# Editing a helical minibinder against a DUF448 protein

The target is a DUF448 domain-containing protein from an Actinomycetes bacterium.

Target sequence: MRTCIGCREREESPGLLRVALEGDRIVPDIHRRIPGRGAWIHVRAACEQAATRKRAWGRALRQQGSPDASAVQEFLSARV

Starting binder: SAAARRAYRITKKKLNKVYRKITRVAVKIYQNRGNKKKVKRLDRRLRRLKRIEKIYERILRILKKIIA

Backbone model:
Amino acid sequence: MRTCIGCREREESPGLLRVALEGDRIVPDIHRRIPGRGAWIHVRAACEQAATRKRAWGRALRQQGSPDASAVQEFLSARV
Amino acid sequence: SAAARRAYRITKKKLNKVYRKITRVAVKIYQNRGNKKKVKRLDRRLRRLKRIEKIYERILRILKKIIA
Repeated sequence: MRTCIGCREREESPGLLRVALEGDRIVPDIHRRIPGRGAWIHVRAACEQAATRKRAWGRALRQQGSPDASAVQEFLSARV
Repeated sequence: SAAARRAYRITKKKLNKVYRKITRVAVKIYQNRGNKKKVKRLDRRLRRLKRIEKIYERILRILKKIIA
């Protein structure tokens, strides 16, 4: 079970996308092989918007500042 | 009412299954983004799943108001 960082609902992890840091960029971890801390989110525009609005990306991944989430945002936007 | 709460649980379980399918298909589209034929087929499936998702989400919103 994992919590969606957008809507904060608990889901089985196959229902969520794992994202992780590659350097200072947040990327979709589609193979679930990127080491380190990950975060989990529904493939939904509403969840992406909530995560961005709440600045949840950096907090969830323990990255200071505002890490570059553009790759994940593009992935989720194309799939809404 | 007890009936509305039961319908909410059933619909939520169905929606969770749809989320799993959406995630799997979205990952497959990304993995196959160089194969236009496969992406087109997967995109059609994703569009169908998104329609079902929106229906279940609307049902849950209605049921939540009845239960509240």

All structures and binding changes here are computed predictions, not laboratory measurements.

## Helix 1 and the target's acidic stretch

The first variant combines Asn16Arg and Glu53Ile, and the predicted outcome is a loss of affinity against the starting design, which remains our reference. Binder Asn16 only grazes target Glu11, while Glu53, on helix 2, rests against target Arg44. The variant cannot be placed reliably, so we cannot tell which edit does the damage.

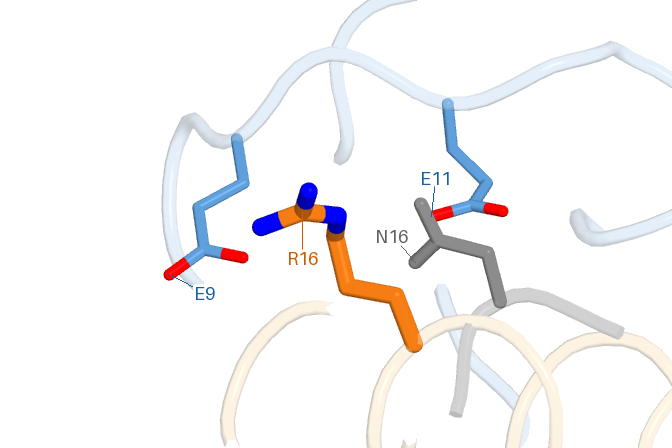
Asn16Arg near target Glu9 and Glu11, with the old side chain gray, the new one orange and target residues blue. These views use one predicted model apiece and draw its polar contacts as dashes; some don't hold up in repeat predictions, and the text doesn't count them.

For Arg20Ala with Val27Ser, predicted binding is higher. Ala20 gives up the arginine's salt bridge to target Glu12 and its contact with Gly15 but still meets Pro14, and Ser27 stays against target Ile30. Nearby, binder Tyr30 reaches target Pro28 and binder Gln31 hydrogen-bonds to target His31, although some packing against target Arg79 and Arg44 is lost. Smaller side chains may let the helix settle better. This variant becomes the reference.

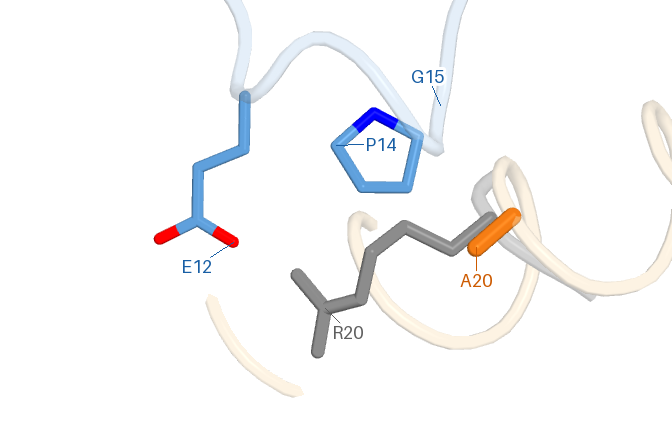
Arg20Ala beside target Glu12, Pro14 and Gly15.

Asn16Tyr with Glu53Gln is expected to make a far looser binder, and neither is kept. The tyrosine lies against target Glu11 and Glu12, while Gln53, like the glutamate before it, only brushes target Arg44. The added contact does not explain the loss; an aromatic ring may be poor company for carboxylates, or the charge at 53 may matter.

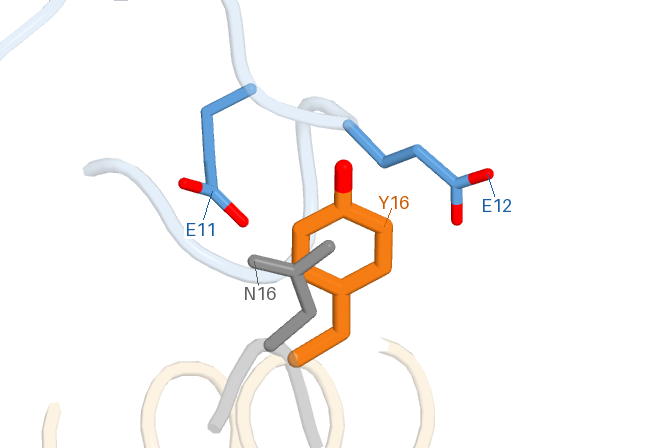
Asn16Tyr beside target Glu11 and Glu12.

With Lys12Asp and Tyr19Phe in place, predicted binding falls steeply, and no dependable pose emerges. In the reference, which stands, Lys12 forms salt bridges to target Glu9 and Glu11, and Tyr19 covers target Glu11, Gly15 and His42 while hydrogen-bonding to Arg44. Phenylalanine lacks the hydroxyl, and aspartate brings negative charge to an acidic patch. Repulsion is a plausible cause, though the edits are not separated.

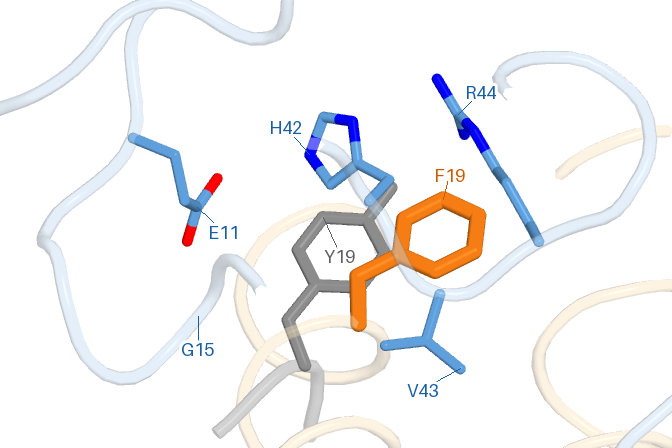
Tyr19Phe among target Glu11, Gly15, His42, Val43 and Arg44.

## Around target Arg44 and Glu12

For Glu57Met alone, the predicted outcome is a gain of affinity. This helix 2 position trades a salt bridge with target Arg44 for packing against the same residue. An exposed ion pair often earns little once desolvation is paid for, and a flexible methionine may do better lying along the arginine. Binder Asn16 also gains contact with target Glu12, while binder Lys12 loses its bridge to target Glu9. Met57 joins the reference.

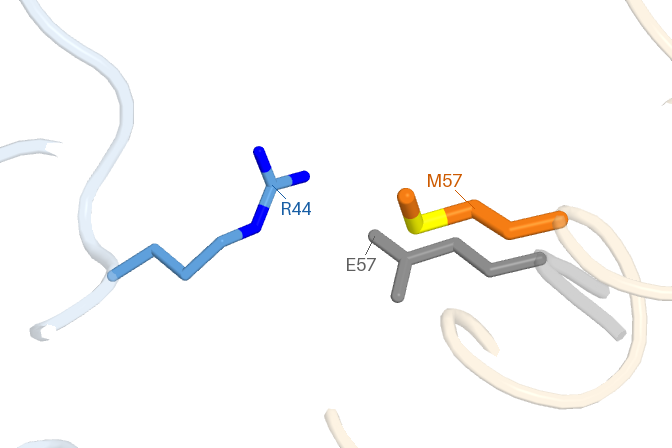
Glu57Met beside target Arg44.

For Asn16Met, modelled binding is much lower, so the asparagine stays. Asn16 now touches and hydrogen-bonds to target Glu12, whereas the methionine variant finds no convincing placement. Since this edit stands alone, it suggests that the acidic patch prefers a compact polar neighbor to a long, greasy one.

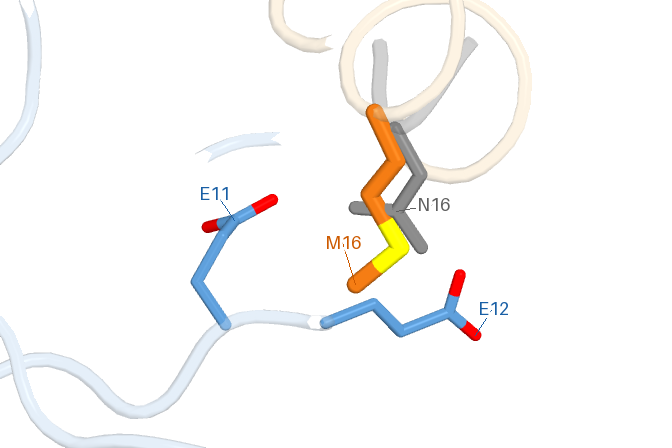
Asn16Met near target Glu11 and Glu12.

## From target Phe75 to Pro14 and Gly15

Ala26Leu is predicted to make the binder looser than the reference, and is dropped. Ala26 sits against target Val43 and Phe75; leucine keeps Phe75 but exchanges Val43 for Val80, and the pose shifts. Binder Asn16 and Tyr19 change partners, and binder Ala20 leaves target Pro14. The larger side chain probably levers the helix out of its seat.

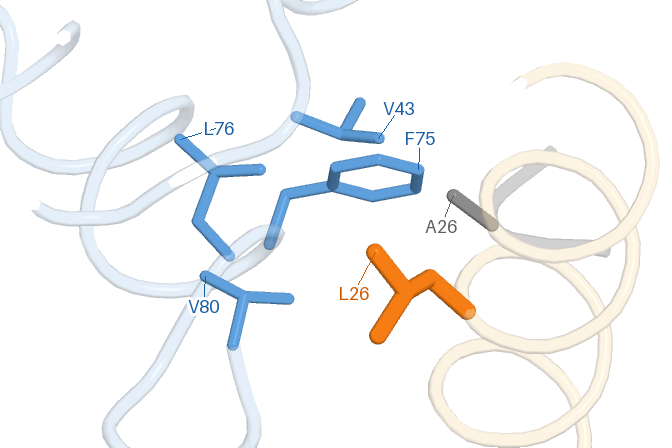
Ala26Leu among target Val43, Phe75, Leu76 and Val80.

With Ala20Val, Ala26Arg and Ser27Gly in place, computed binding falls sharply, and all are discarded. The original residues meet target Pro14, the Val43 and Phe75 patch, and Ile30, respectively; the variant's pose is too uncertain to read. Arginine may crowd the hydrophobic patch and glycine may weaken the helix, but no single edit can be blamed.

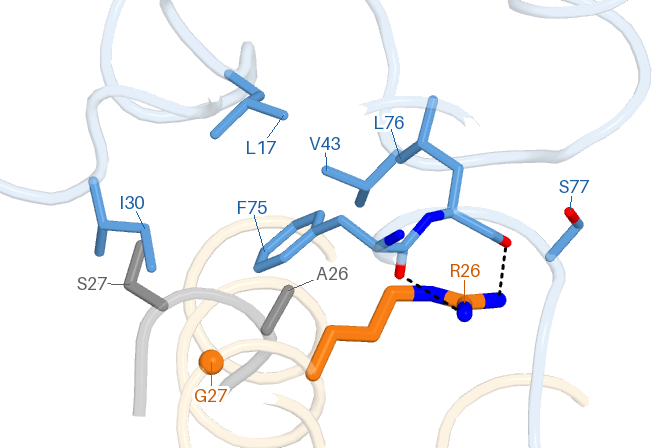
Ala26Arg and Ser27Gly with target Leu17, Ile30, Val43, Phe75, Leu76 and Ser77.

Next come Ala20Phe and Asp43Gln, with essentially no change in predicted affinity. Phe20 meets target Pro14 as alanine does, and binder Gln43 replaces a salt bridge to target Arg79 with simple packing. Binder Asn16 and Ala26 lose their packing against target Glu12 and Val43, respectively. Position 20 seems to have room for a ring, without evident reward, and the reference is unchanged.

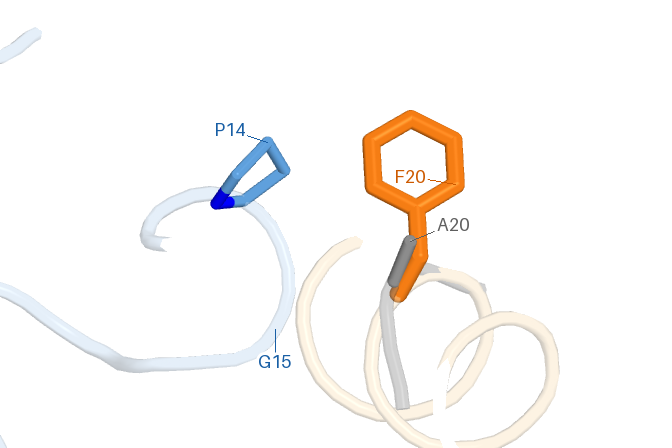
Ala20Phe beside target Pro14 and Gly15.

For Asn16Ser, Tyr19Leu and Thr23Val together, predicted binding is higher. Ser16 hydrogen-bonds to target Glu11 instead of Glu12. Leu19 still covers target Glu11, Gly15 and His42, without the tyrosine's hydrogen bond to Arg44. Val23 swaps a hydrogen bond to the backbone of target Gly15 for packing against Gly15 and Leu16.

A better nonpolar fit may outweigh the losses, which include the salt bridges from binder Lys12 and Asp43 and the contact of binder Ala26 with target Val43. The credit cannot be divided, and all three edits enter the reference.

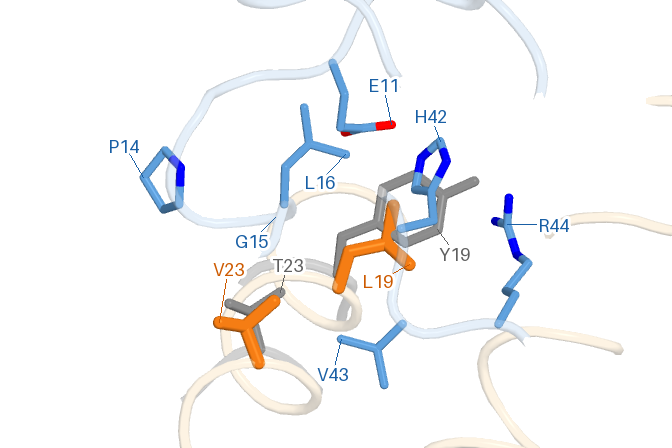
Tyr19Leu and Thr23Val with target Glu11, Pro14, Gly15, Leu16, His42, Val43 and Arg44.

## Facing target Val43 and Arg44

Ile29Tyr, Glu53Phe and Met57Gln are expected to make a much looser binder, and none is retained. In the reference, Ile29 leans on target Arg79, while Glu53 forms a salt bridge with target Arg44 and Met57 lies against it. The variant has no trustworthy pose. Replacing both partners of Arg44 could be responsible, as could the bulkier residue at 29.

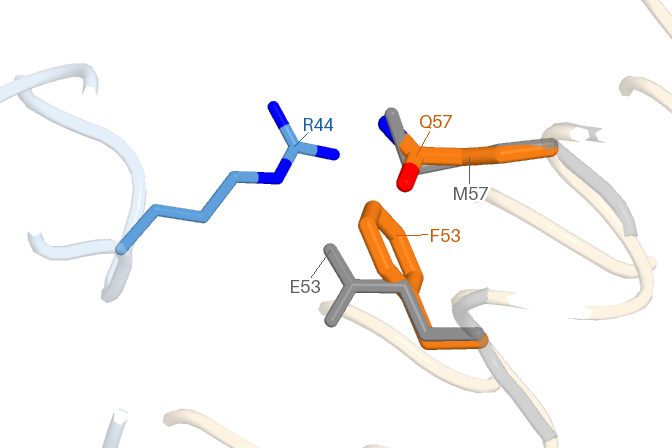
Glu53Phe and Met57Gln near target Arg44, with the variant laid onto the reference's pose.

With Ile22Leu and Met57Ile in place, predicted binding falls, so the reference holds. Leu22 loses the isoleucine's steady contact with target Val43, and Ile57 scarcely reaches target Arg44. Binder Val23 picks up target Val43, apparently without compensating. Both swaps remain hydrophobic, which suggests that shape and reach matter here.

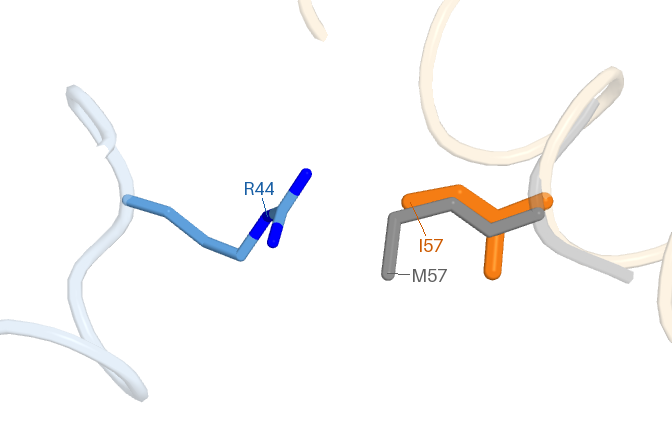
Met57Ile beside target Arg44.

## The ends of the interface

For Lys12Arg, Gln31Glu and Asp43Ser, the prediction is a gain of affinity. Lys12 has no steady partner by now, whereas Arg12 forms a salt bridge with target Glu11. Glu31 preserves the contact with target Ile30 and the hydrogen bond to His31, and Ser43 gives up only a glancing contact with target Ala78. The new bridge is an attractive explanation, but it is not isolated. All three edits are carried forward.

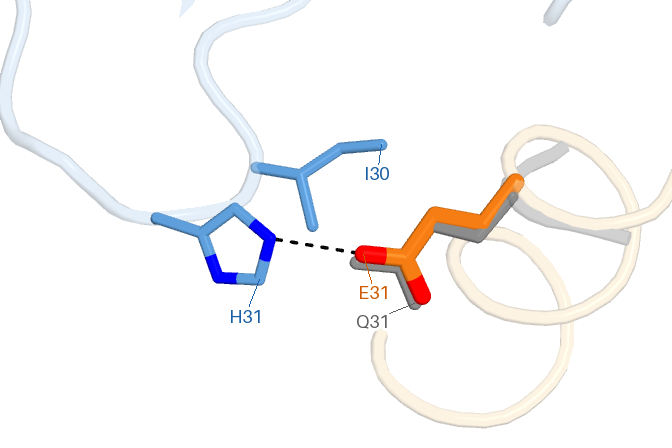
Gln31Glu beside target Ile30 and His31.

For Ala3Pro, Ser16Asn and Ala20Arg, modelled binding is lower, and the set is dropped. Position 3 has no steady target contact, and either residue at 16 only skims target Glu11 and Glu12. Arg20 keeps target Pro14 and restores the salt bridge to Glu12, but binder Leu19 loses target Glu11. Again that bridge brings no evident advantage, although proline could also be disturbing the start of the helix.

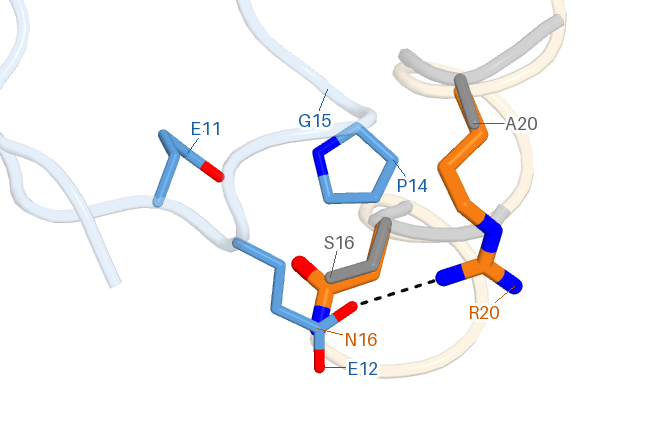
Ala20Arg and Ser16Asn with target Glu11, Glu12, Pro14 and Gly15.

Ala26Val with Tyr30His is predicted to loosen binding, leaving the reference as it is. Val26 still meets target Phe75, and His30 keeps Phe75 but moves from target Pro28 to Ile30. Binder Ser27 and Ile29 lose target Ile30 and Arg79, respectively. Extra bulk at 26 would echo the leucine result, though the smaller ring at 30 may contribute.

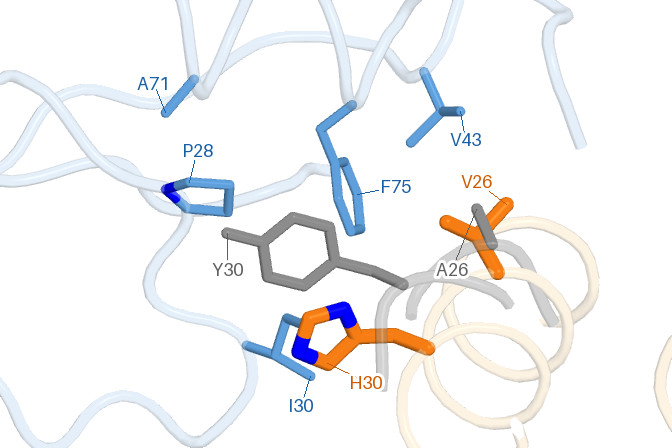
Tyr30His and Ala26Val with target Pro28, Ile30, Val43, Ala71 and Phe75.

## The binder's outer surface

With Lys54Asn in place, predicted binding stays about level. Neither side chain at this helix 2 position makes lasting contact with the target, which probably explains the indifference. The reference keeps lysine.

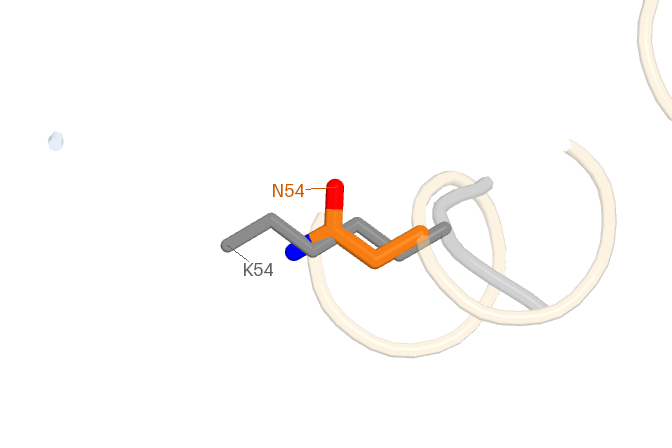
Lys54Asn, with no target residue close enough to draw.

Thr11Ile with Lys38Leu gives no appreciable change in predicted affinity, and neither is adopted. These positions have no steady target partner before or after, so the added hydrophobic surface presumably has nothing to engage.

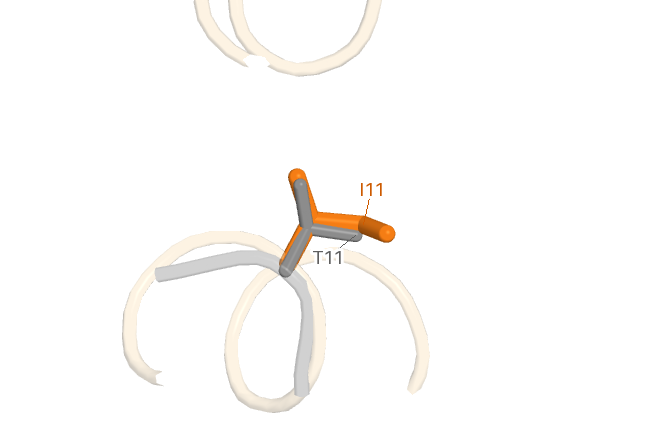
Thr11Ile, with no target residue near enough to show.

## The interface as a whole

The best design is predicted to bind far better than the start, with a confidently modelled interface. It carries Lys12Arg, Asn16Ser, Tyr19Leu, Arg20Ala, Thr23Val, Val27Ser, Gln31Glu, Asp43Ser and Glu57Met.

Final binder: SAAARRAYRITRKKLSKVLAKIVRVASKIYENRGNKKKVKRLSRRLRRLKRIEKIYMRILRILKKIIA

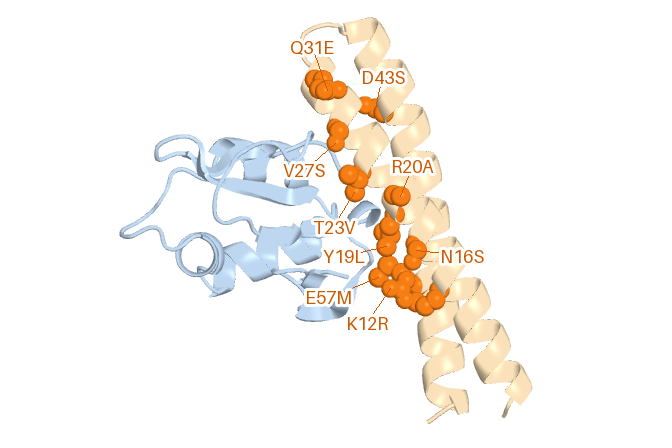
The final complex, with the target pale blue, the binder pale orange and side chains that differ from the start as orange spheres.

The predictions favor a closely fitting nonpolar face on binder helix 1: Leu19 and Val23 around target Gly15, Ile22 against target Val43, and alanines at 20 and 26 facing target Pro14 and Phe75. Further along, binder Ser27 and Ile29 meet target Ile30 and Arg79, and the ring of binder Tyr30 spans target Pro28 and Phe75.

At the margins, they favor a positive residue at 12 for target Glu11, a small polar one at 16, and a hydrogen-bonding partner at 31 for target His31. On binder helix 2, Lys50 hydrogen-bonds to the backbone of target Val43, while acidic Glu53 and long, flexible Met57 share target Arg44.

The clearest things to avoid are extra bulk at 26 and a long hydrophobic residue at 16. Grouped edits also argue, less directly, against negative charge at 12, arginine at 20, a reshaped side chain at 22, and removing the acid at 53 or the methionine at 57.